User: The target is a DUF3127 domain-containing protein from Bacteroidota.

Target sequence: MSFEVKGKLIFIGEVQTGQGRNGEWRKREFVIETQDTYPKQICFLLWNDKVELLDSCELNDIVQVRFQLASREYNGRWYTDATAYALQRRSMQEQDYVPATEQDDFPAGAAFTDDSEEELPF

Starting nanobody, numbered sequentially like the target: QVQLVESGGGLVQAGGSLRLSCAASGSISTILATGWYRQAPGKERELVAAIYYSGRTRYADSVKGRFTISRDNAKNTVYLQMNSLKPEDTAVYYCNFLLLREYGGGPGLFSYWGKGTPVTVSS

This is the structural model for those sequences.
Amino acid sequence: MSFEVKGKLIFIGEVQTGQGRNGEWRKREFVIETQDTYPKQICFLLWNDKVELLDSCELNDIVQVRFQLASREYNGRWYTDATAYALQRRSMQEQDYVPATEQDDFPAGAAFTDDSEEELPF
Amino acid sequence: QVQLVESGGGLVQAGGSLRLSCAASGSISTILATGWYRQAPGKERELVAAIYYSGRTRYADSVKGRFTISRDNAKNTVYLQMNSLKPEDTAVYYCNFLLLREYGGGPGLFSYWGKGTPVTVSS
Repeated sequence: MSFEVKGKLIFIGEVQTGQGRNGEWRKREFVIETQDTYPKQICFLLWNDKVELLDSCELNDIVQVRFQLASREYNGRWYTDATAYALQRRSMQEQDYVPATEQDDFPAGAAFTDDSEEELPF
Repeated sequence: QVQLVESGGGLVQAGGSLRLSCAASGSISTILATGWYRQAPGKERELVAAIYYSGRTRYADSVKGRFTISRDNAKNTVYLQMNSLKPEDTAVYYCNFLLLREYGGGPGLFSYWGKGTPVTVSS
């Protein structure tokens, strides 16, 4: 169904184009970092006319993202894509919580390894 | 595949300085963030400093004003200048690179870690 998450824009990708069965498609990637005690990085896809949602956004903006999830299989592994369909800039919240030290292992959720890459340490 | 080579650790007297470096080589795609973590014996690993794609930096409160993160994008290298070192800074320091890569026609986030470089600050 529909999901929502808020975070800080840490990457805004270039518009990519190609040809599909139904004509030209456009794709754009962006990454947010969540603003809780244990921040996570989430990469989103935008398709076609939705690539323009980022035109009014800048790096470090806080955004609320509405998205859908679907998975694809590649080389025996499953990857989950988060496809955004709405994006709203948020006013700066008063008093963002940031602990004195953030301790994150990068969980394996959105992160993938290549065949010979080391897994997460520890 | 990505290889991370750390250098600059070692033994230093309190009040001294060290400069850590970490160079990434291999198949380097877009670097979303890079930084330094540390782990002292019996403690949880903690973020020390990070630098994001935009150039924005982030520091642990315990090192702010003493440590400086920087990068050389042309060399895919991140640095940590550590000044006014204290015995509590003693730890193994790990560099981390977070990359965005295309995999199977879609995006993937890939996290790579160095093997760690020990830093000992004697009183």

Advisor: Every structure and binding outcome discussed here is a computational prediction, not a measurement.

User: What does S54→N in the nanobody's CDR2 do?

Advisor: Predicted affinity decreases sharply. S54 rests against the target's L59, whereas the asparagine candidate has no reliable bound structure. A larger polar group may fit poorly beside that leucine.

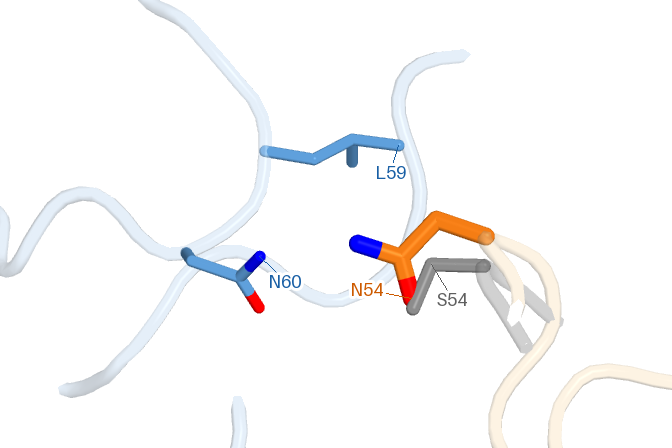
S54→N near target L59 and N60, with the old side chain gray, the new one orange and target residues blue. Each close-up shows one of several predicted models, with close polar atoms joined by dashes; the description keeps to bonds found in a majority of the models.

User: What about S54→K/L100→V, in CDR2 and CDR3?

Advisor: This is a large predicted loss, and the binder cannot be placed with confidence. Lysine puts a charge beside the target's L59, while valine shortens a side chain that touches the target's F11. Either mutation could be responsible.

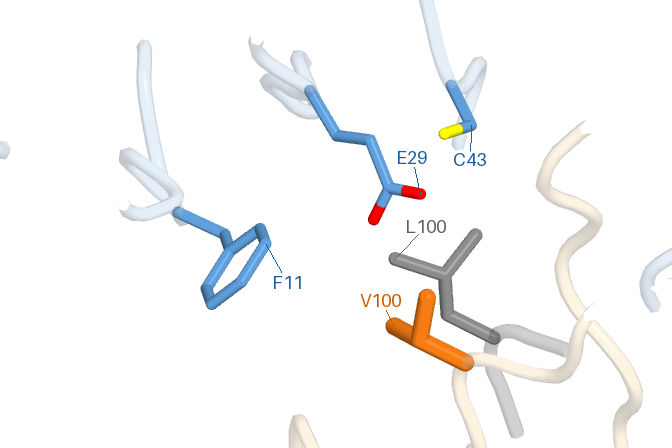
L100→V beside target F11, E29 and C43.

User: And G104→D/Y112→R, both in CDR3?

Advisor: The pair is expected to hurt badly, leaving no dependable binding mode. G104 hydrogen-bonds through its backbone to the target's R72, and Y112 has no consistent target contact. Aspartate might seem a good partner for arginine, but the loop may need glycine's flexibility. The effects of the two mutations cannot be separated.

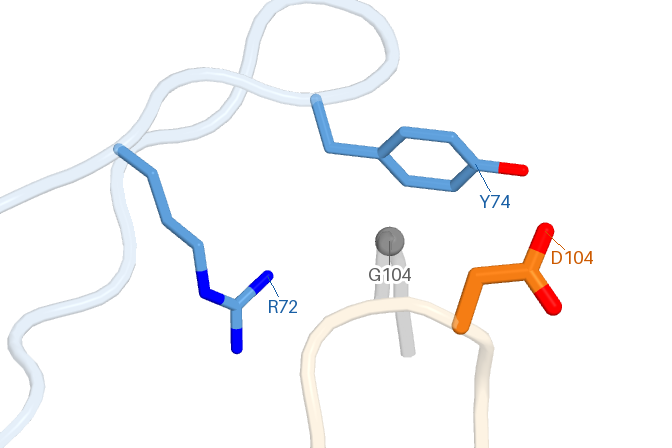
G104→D near target R72 and Y74, overlaid on the earlier pose.

User: How does L32→Y in CDR1 fare?

Advisor: It is predicted to be strongly deleterious. L32 sits against the target's hydrophobic F11 and V31, and with tyrosine no convincing complex forms. The ring and its hydroxyl probably need more room than this spot offers.

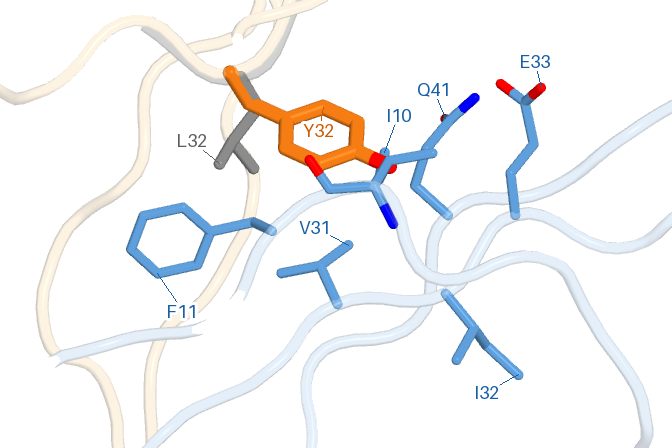
L32→Y among target I10, F11, V31 and E33, overlaid on the earlier pose.

User: What happens with Y53→L in CDR2?

Advisor: Predicted affinity decreases. Y53 spans the target's F11 and L59, while leucine reaches only F11. The binder also shifts, and its R58 loses a salt bridge to the target's E33. The broad ring may help hold CDR2 in position, so the starting sequence remains the working design.

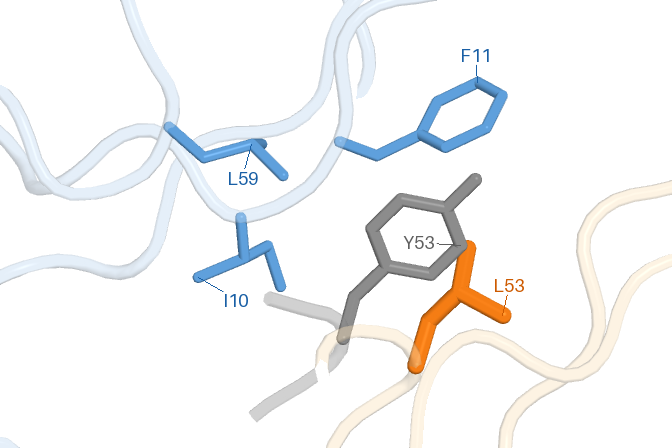
Y53→L with target I10, F11 and L59.

User: How about L32→W/P107→K, in CDR1 and CDR3?

Advisor: The candidate is far inferior by the score, and its placement is uncertain. Tryptophan adds even more bulk than tyrosine near the target's F11 and V31. Lysine replaces a compact, rigid proline lying against the target's E29, C43 and L45. Crowding at either site is plausible.

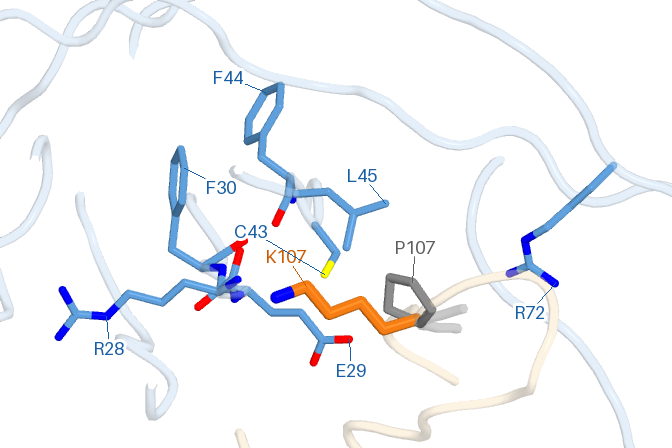
P107→K near target E29, C43 and L45, overlaid on the earlier pose.

User: What about L100→E/P107→F in CDR3?

Advisor: A large predicted loss follows, with no trustworthy complex. Glutamate trades a hydrophobic contact with the target's F11 for a charge that would be costly to bury. Phenylalanine puts a large ring where proline meets the target's E29, C43 and L45. Neither can be blamed alone.

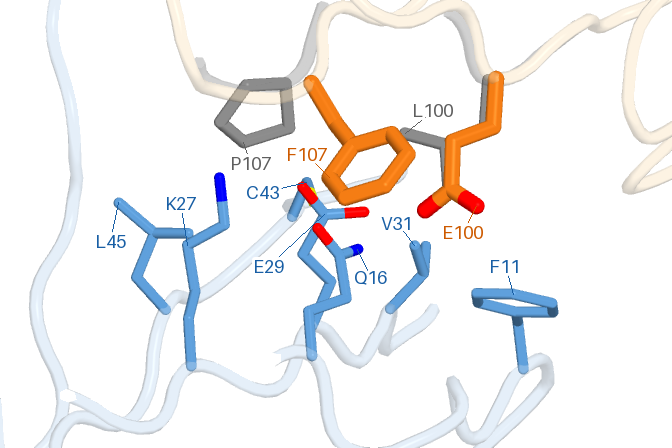
L100→E/P107→F near target F11, E29, C43 and L45, overlaid on the earlier pose.

User: And L32→I/G106→Y, in CDR1 and CDR3?

Advisor: Predicted affinity increases, and this becomes the working design. I32 keeps the target's F11 and V31 and adds I10. G106 only grazes the target's R72, but tyrosine lies against L45, W47, R72 and D81, a mixed surface suited to an aromatic ring with a polar tip.

The binder shifts, and both Y53 and S54 leave the target's L59, so that contact appears dispensable. The added packing probably explains the gain, though the credit belongs to the pair.

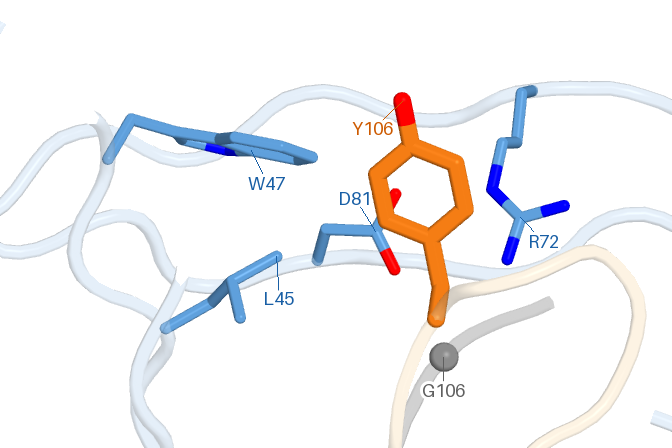
G106→Y with target L45, W47, R72 and D81.

User: With those carried forward, what does L98→F in CDR3 do?

Advisor: It is expected to hurt considerably. L98 touches the target's Q41. Phenylalanine keeps that contact and also reaches the target's own P107, while the binder moves. The contacts do not explain the loss, but they show that touching more residues need not help.

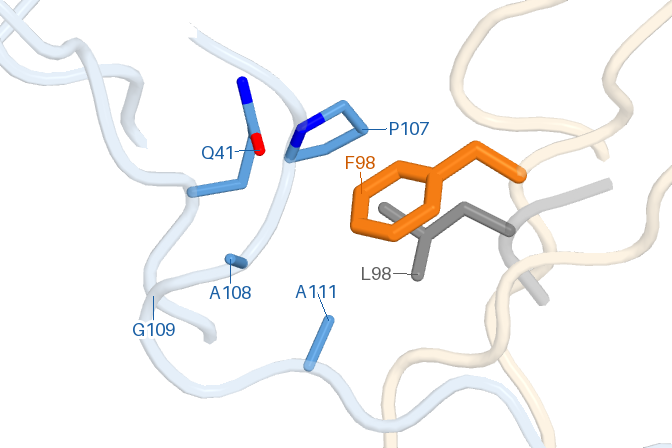
L98→F near target Q41, P107 and A108.

User: What about Y52→V/Y53→W in CDR2?

Advisor: Predicted affinity decreases steeply, and no reliable arrangement emerges. Y52 leans on the target's I10 and hydrogen-bonds to E33, a bond that valine's side chain cannot make. Tryptophan enlarges the ring next to the target's F11. Lost bonding, crowding or both could be at work.

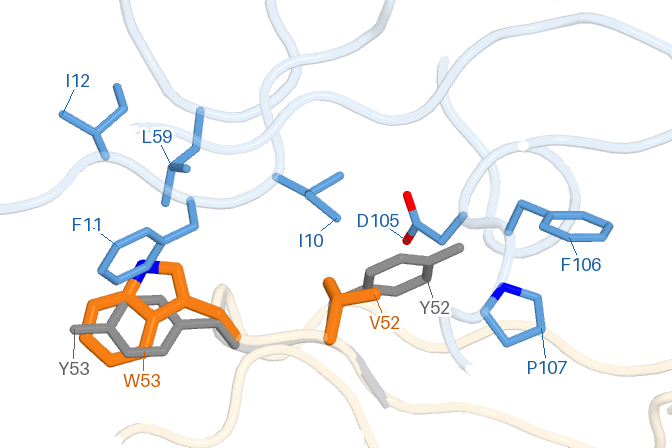
Y52→V/Y53→W near target I10, F11 and L59, overlaid on the earlier pose.

User: How does S111→L in CDR3 turn out?

Advisor: It is predicted to be highly deleterious, with no well-defined complex. S111 hydrogen-bonds to the backbone of G109 in the target's acidic tail. Leucine removes the hydroxyl and adds bulk, either of which might matter.

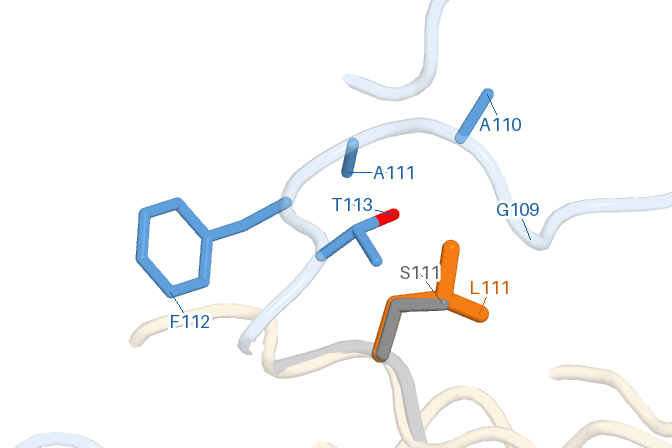
S111→L beside target G109 through T113, overlaid on the earlier pose.

User: And N96→D/E102→R, also in CDR3?

Advisor: Together they give a large predicted loss and an unresolved binding mode. N96 only brushes the target's A108. E102 forms a salt bridge with the target's K27 while sitting near the like-charged E29. Arginine could pair with E29, but it would give up the bridge and face K27's positive charge. That may be the problem, although the new aspartate could also contribute.

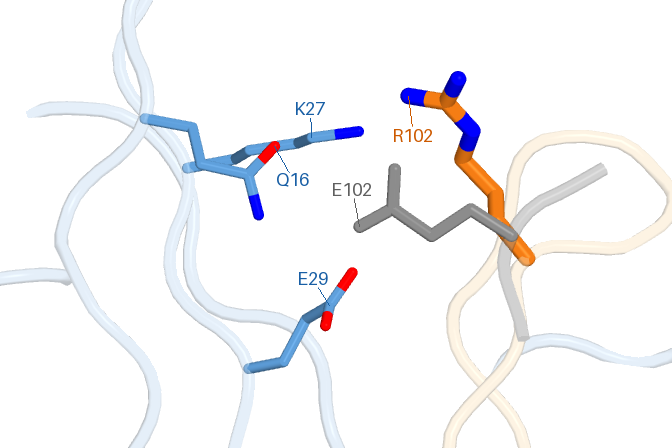
E102→R near target Q16, K27 and E29, overlaid on the earlier pose.

User: What does Y103→R in CDR3 do?

Advisor: This mutation is expected to help, and it joins the working design. Y103 lies against the target's Y74 and makes a backbone hydrogen bond to R72. As the binder shifts, arginine keeps that bond, rests against the target's Y79 and forms a salt bridge with D81. The new pairing seems to outweigh having a positive charge near R72.

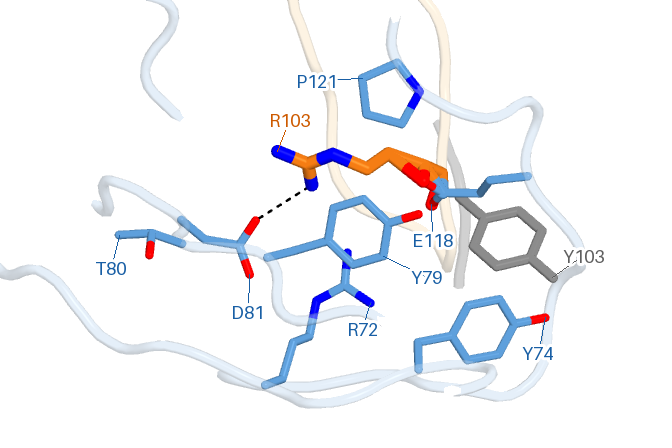
Y103→R among target R72, Y74, Y79 and D81.

User: What about Y53→I/Y106→S, in CDR2 and CDR3?

Advisor: By the score, this candidate is far inferior. I53 still touches the target's F11. S106 hydrogen-bonds to the target's R72 and D81 but gives up tyrosine's packing, including that against L45 and W47.

The binder moves, R103 loses its bonds to the target's R72 and D81, and G105 loses a backbone hydrogen bond to the target's K27. Small polar contacts seem a poor substitute for the ring at 106, though removing the ring at 53 may also cost something.

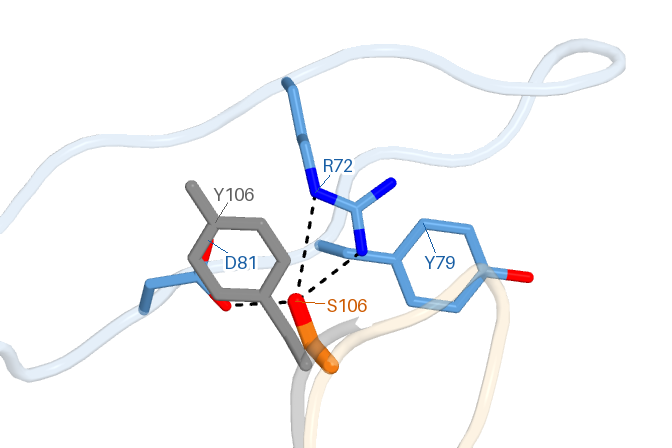
Y106→S near target R72, Y79 and D81, with the earlier binder overlaid on the new pose.

User: How does G105→P in CDR3 fare?

Advisor: Predicted affinity decreases greatly, and the binder finds no dependable position. G105 makes that backbone hydrogen bond to the target's K27. Proline restricts backbone angles and may prevent the turn that glycine allows.

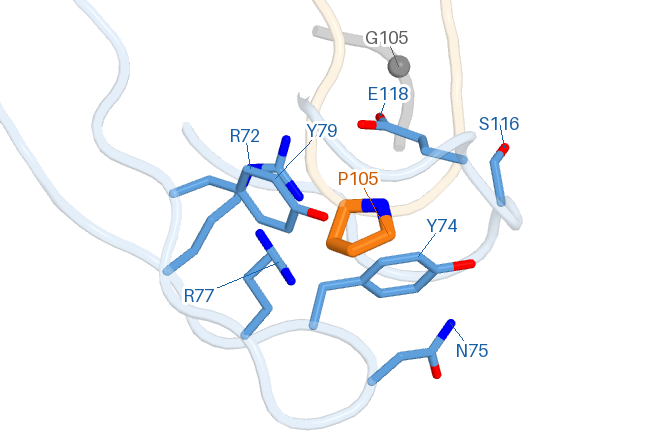
G105→P near target R72, Y74 and Y79, overlaid on the earlier pose.

User: And Y106→G/P107→V in CDR3?

Advisor: The result is a predicted loss. Glycine only skims the target's R72, abandoning L45, W47 and D81. Valine keeps the target's E29 but loses C43 and L45.

In the shifted complex, binder A33 meets the target's F112, R103 hydrogen-bonds to the backbone of target T80, and the G104 backbone bonds to target R72. Meanwhile E102 moves away from the target's E29, and both E102 and G105 lose their bonds to K27. The new contacts apparently cannot make up for those lost.

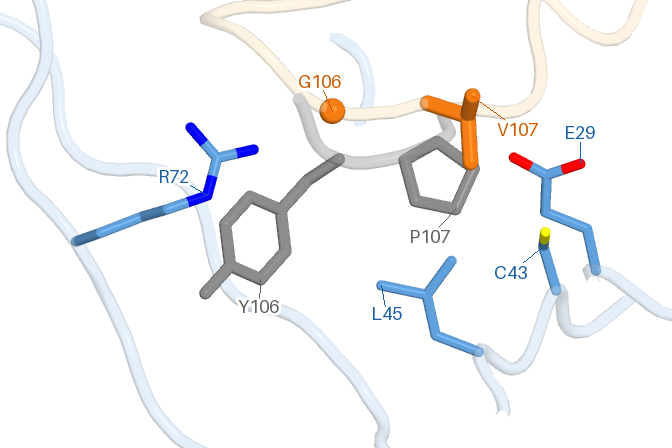
Y106→G/P107→V near target E29, C43, L45 and R72, with the earlier binder overlaid on the new pose.

User: Which design is best overall?

Advisor: The one carrying L32→I/Y103→R/G106→Y is far superior to the start by the score, and its interface is predicted with confidence.

Its sequence is: QVQLVESGGGLVQAGGSLRLSCAASGSISTIIATGWYRQAPGKERELVAAIYYSGRTRYADSVKGRFTISRDNAKNTVYLQMNSLKPEDTAVYYCNFLLLRERGGYPGLFSYWGKGTPVTVSS

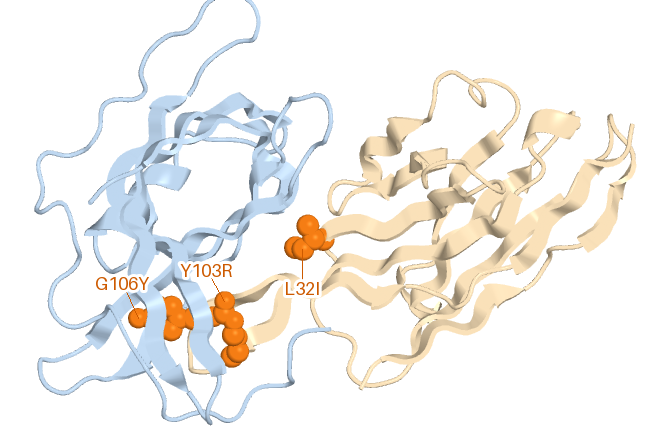
The whole final complex, with the target pale blue, the binder pale orange and side chains that differ from the start as orange spheres.

User: What does this target want from a binder?

Advisor: The predictions favor close-fitting hydrophobic cover for the target's I10, F11 and V31, supplied by binder T30, I32, Y52, Y53 and L100. Position 32 seems to suit an aliphatic side chain and 53 a tyrosine. Binder Y52 and R58 provide polar partners for the target's E33.

In CDR3, they favor leucines at 98 and 109 by the target's Q41, proline at 107 over C43 and L45, and an aromatic ring at 106 against L45 and W47. Charges are best matched locally, with binder E102 facing target K27 and binder R103 facing target D81.

They disfavor larger rings at binder positions 32 and 98, longer polar side chains at 54, proline at 105 and leucine at 111. Replacing L100, E102, G104 or P107 also looks risky, although that evidence comes only from paired mutations.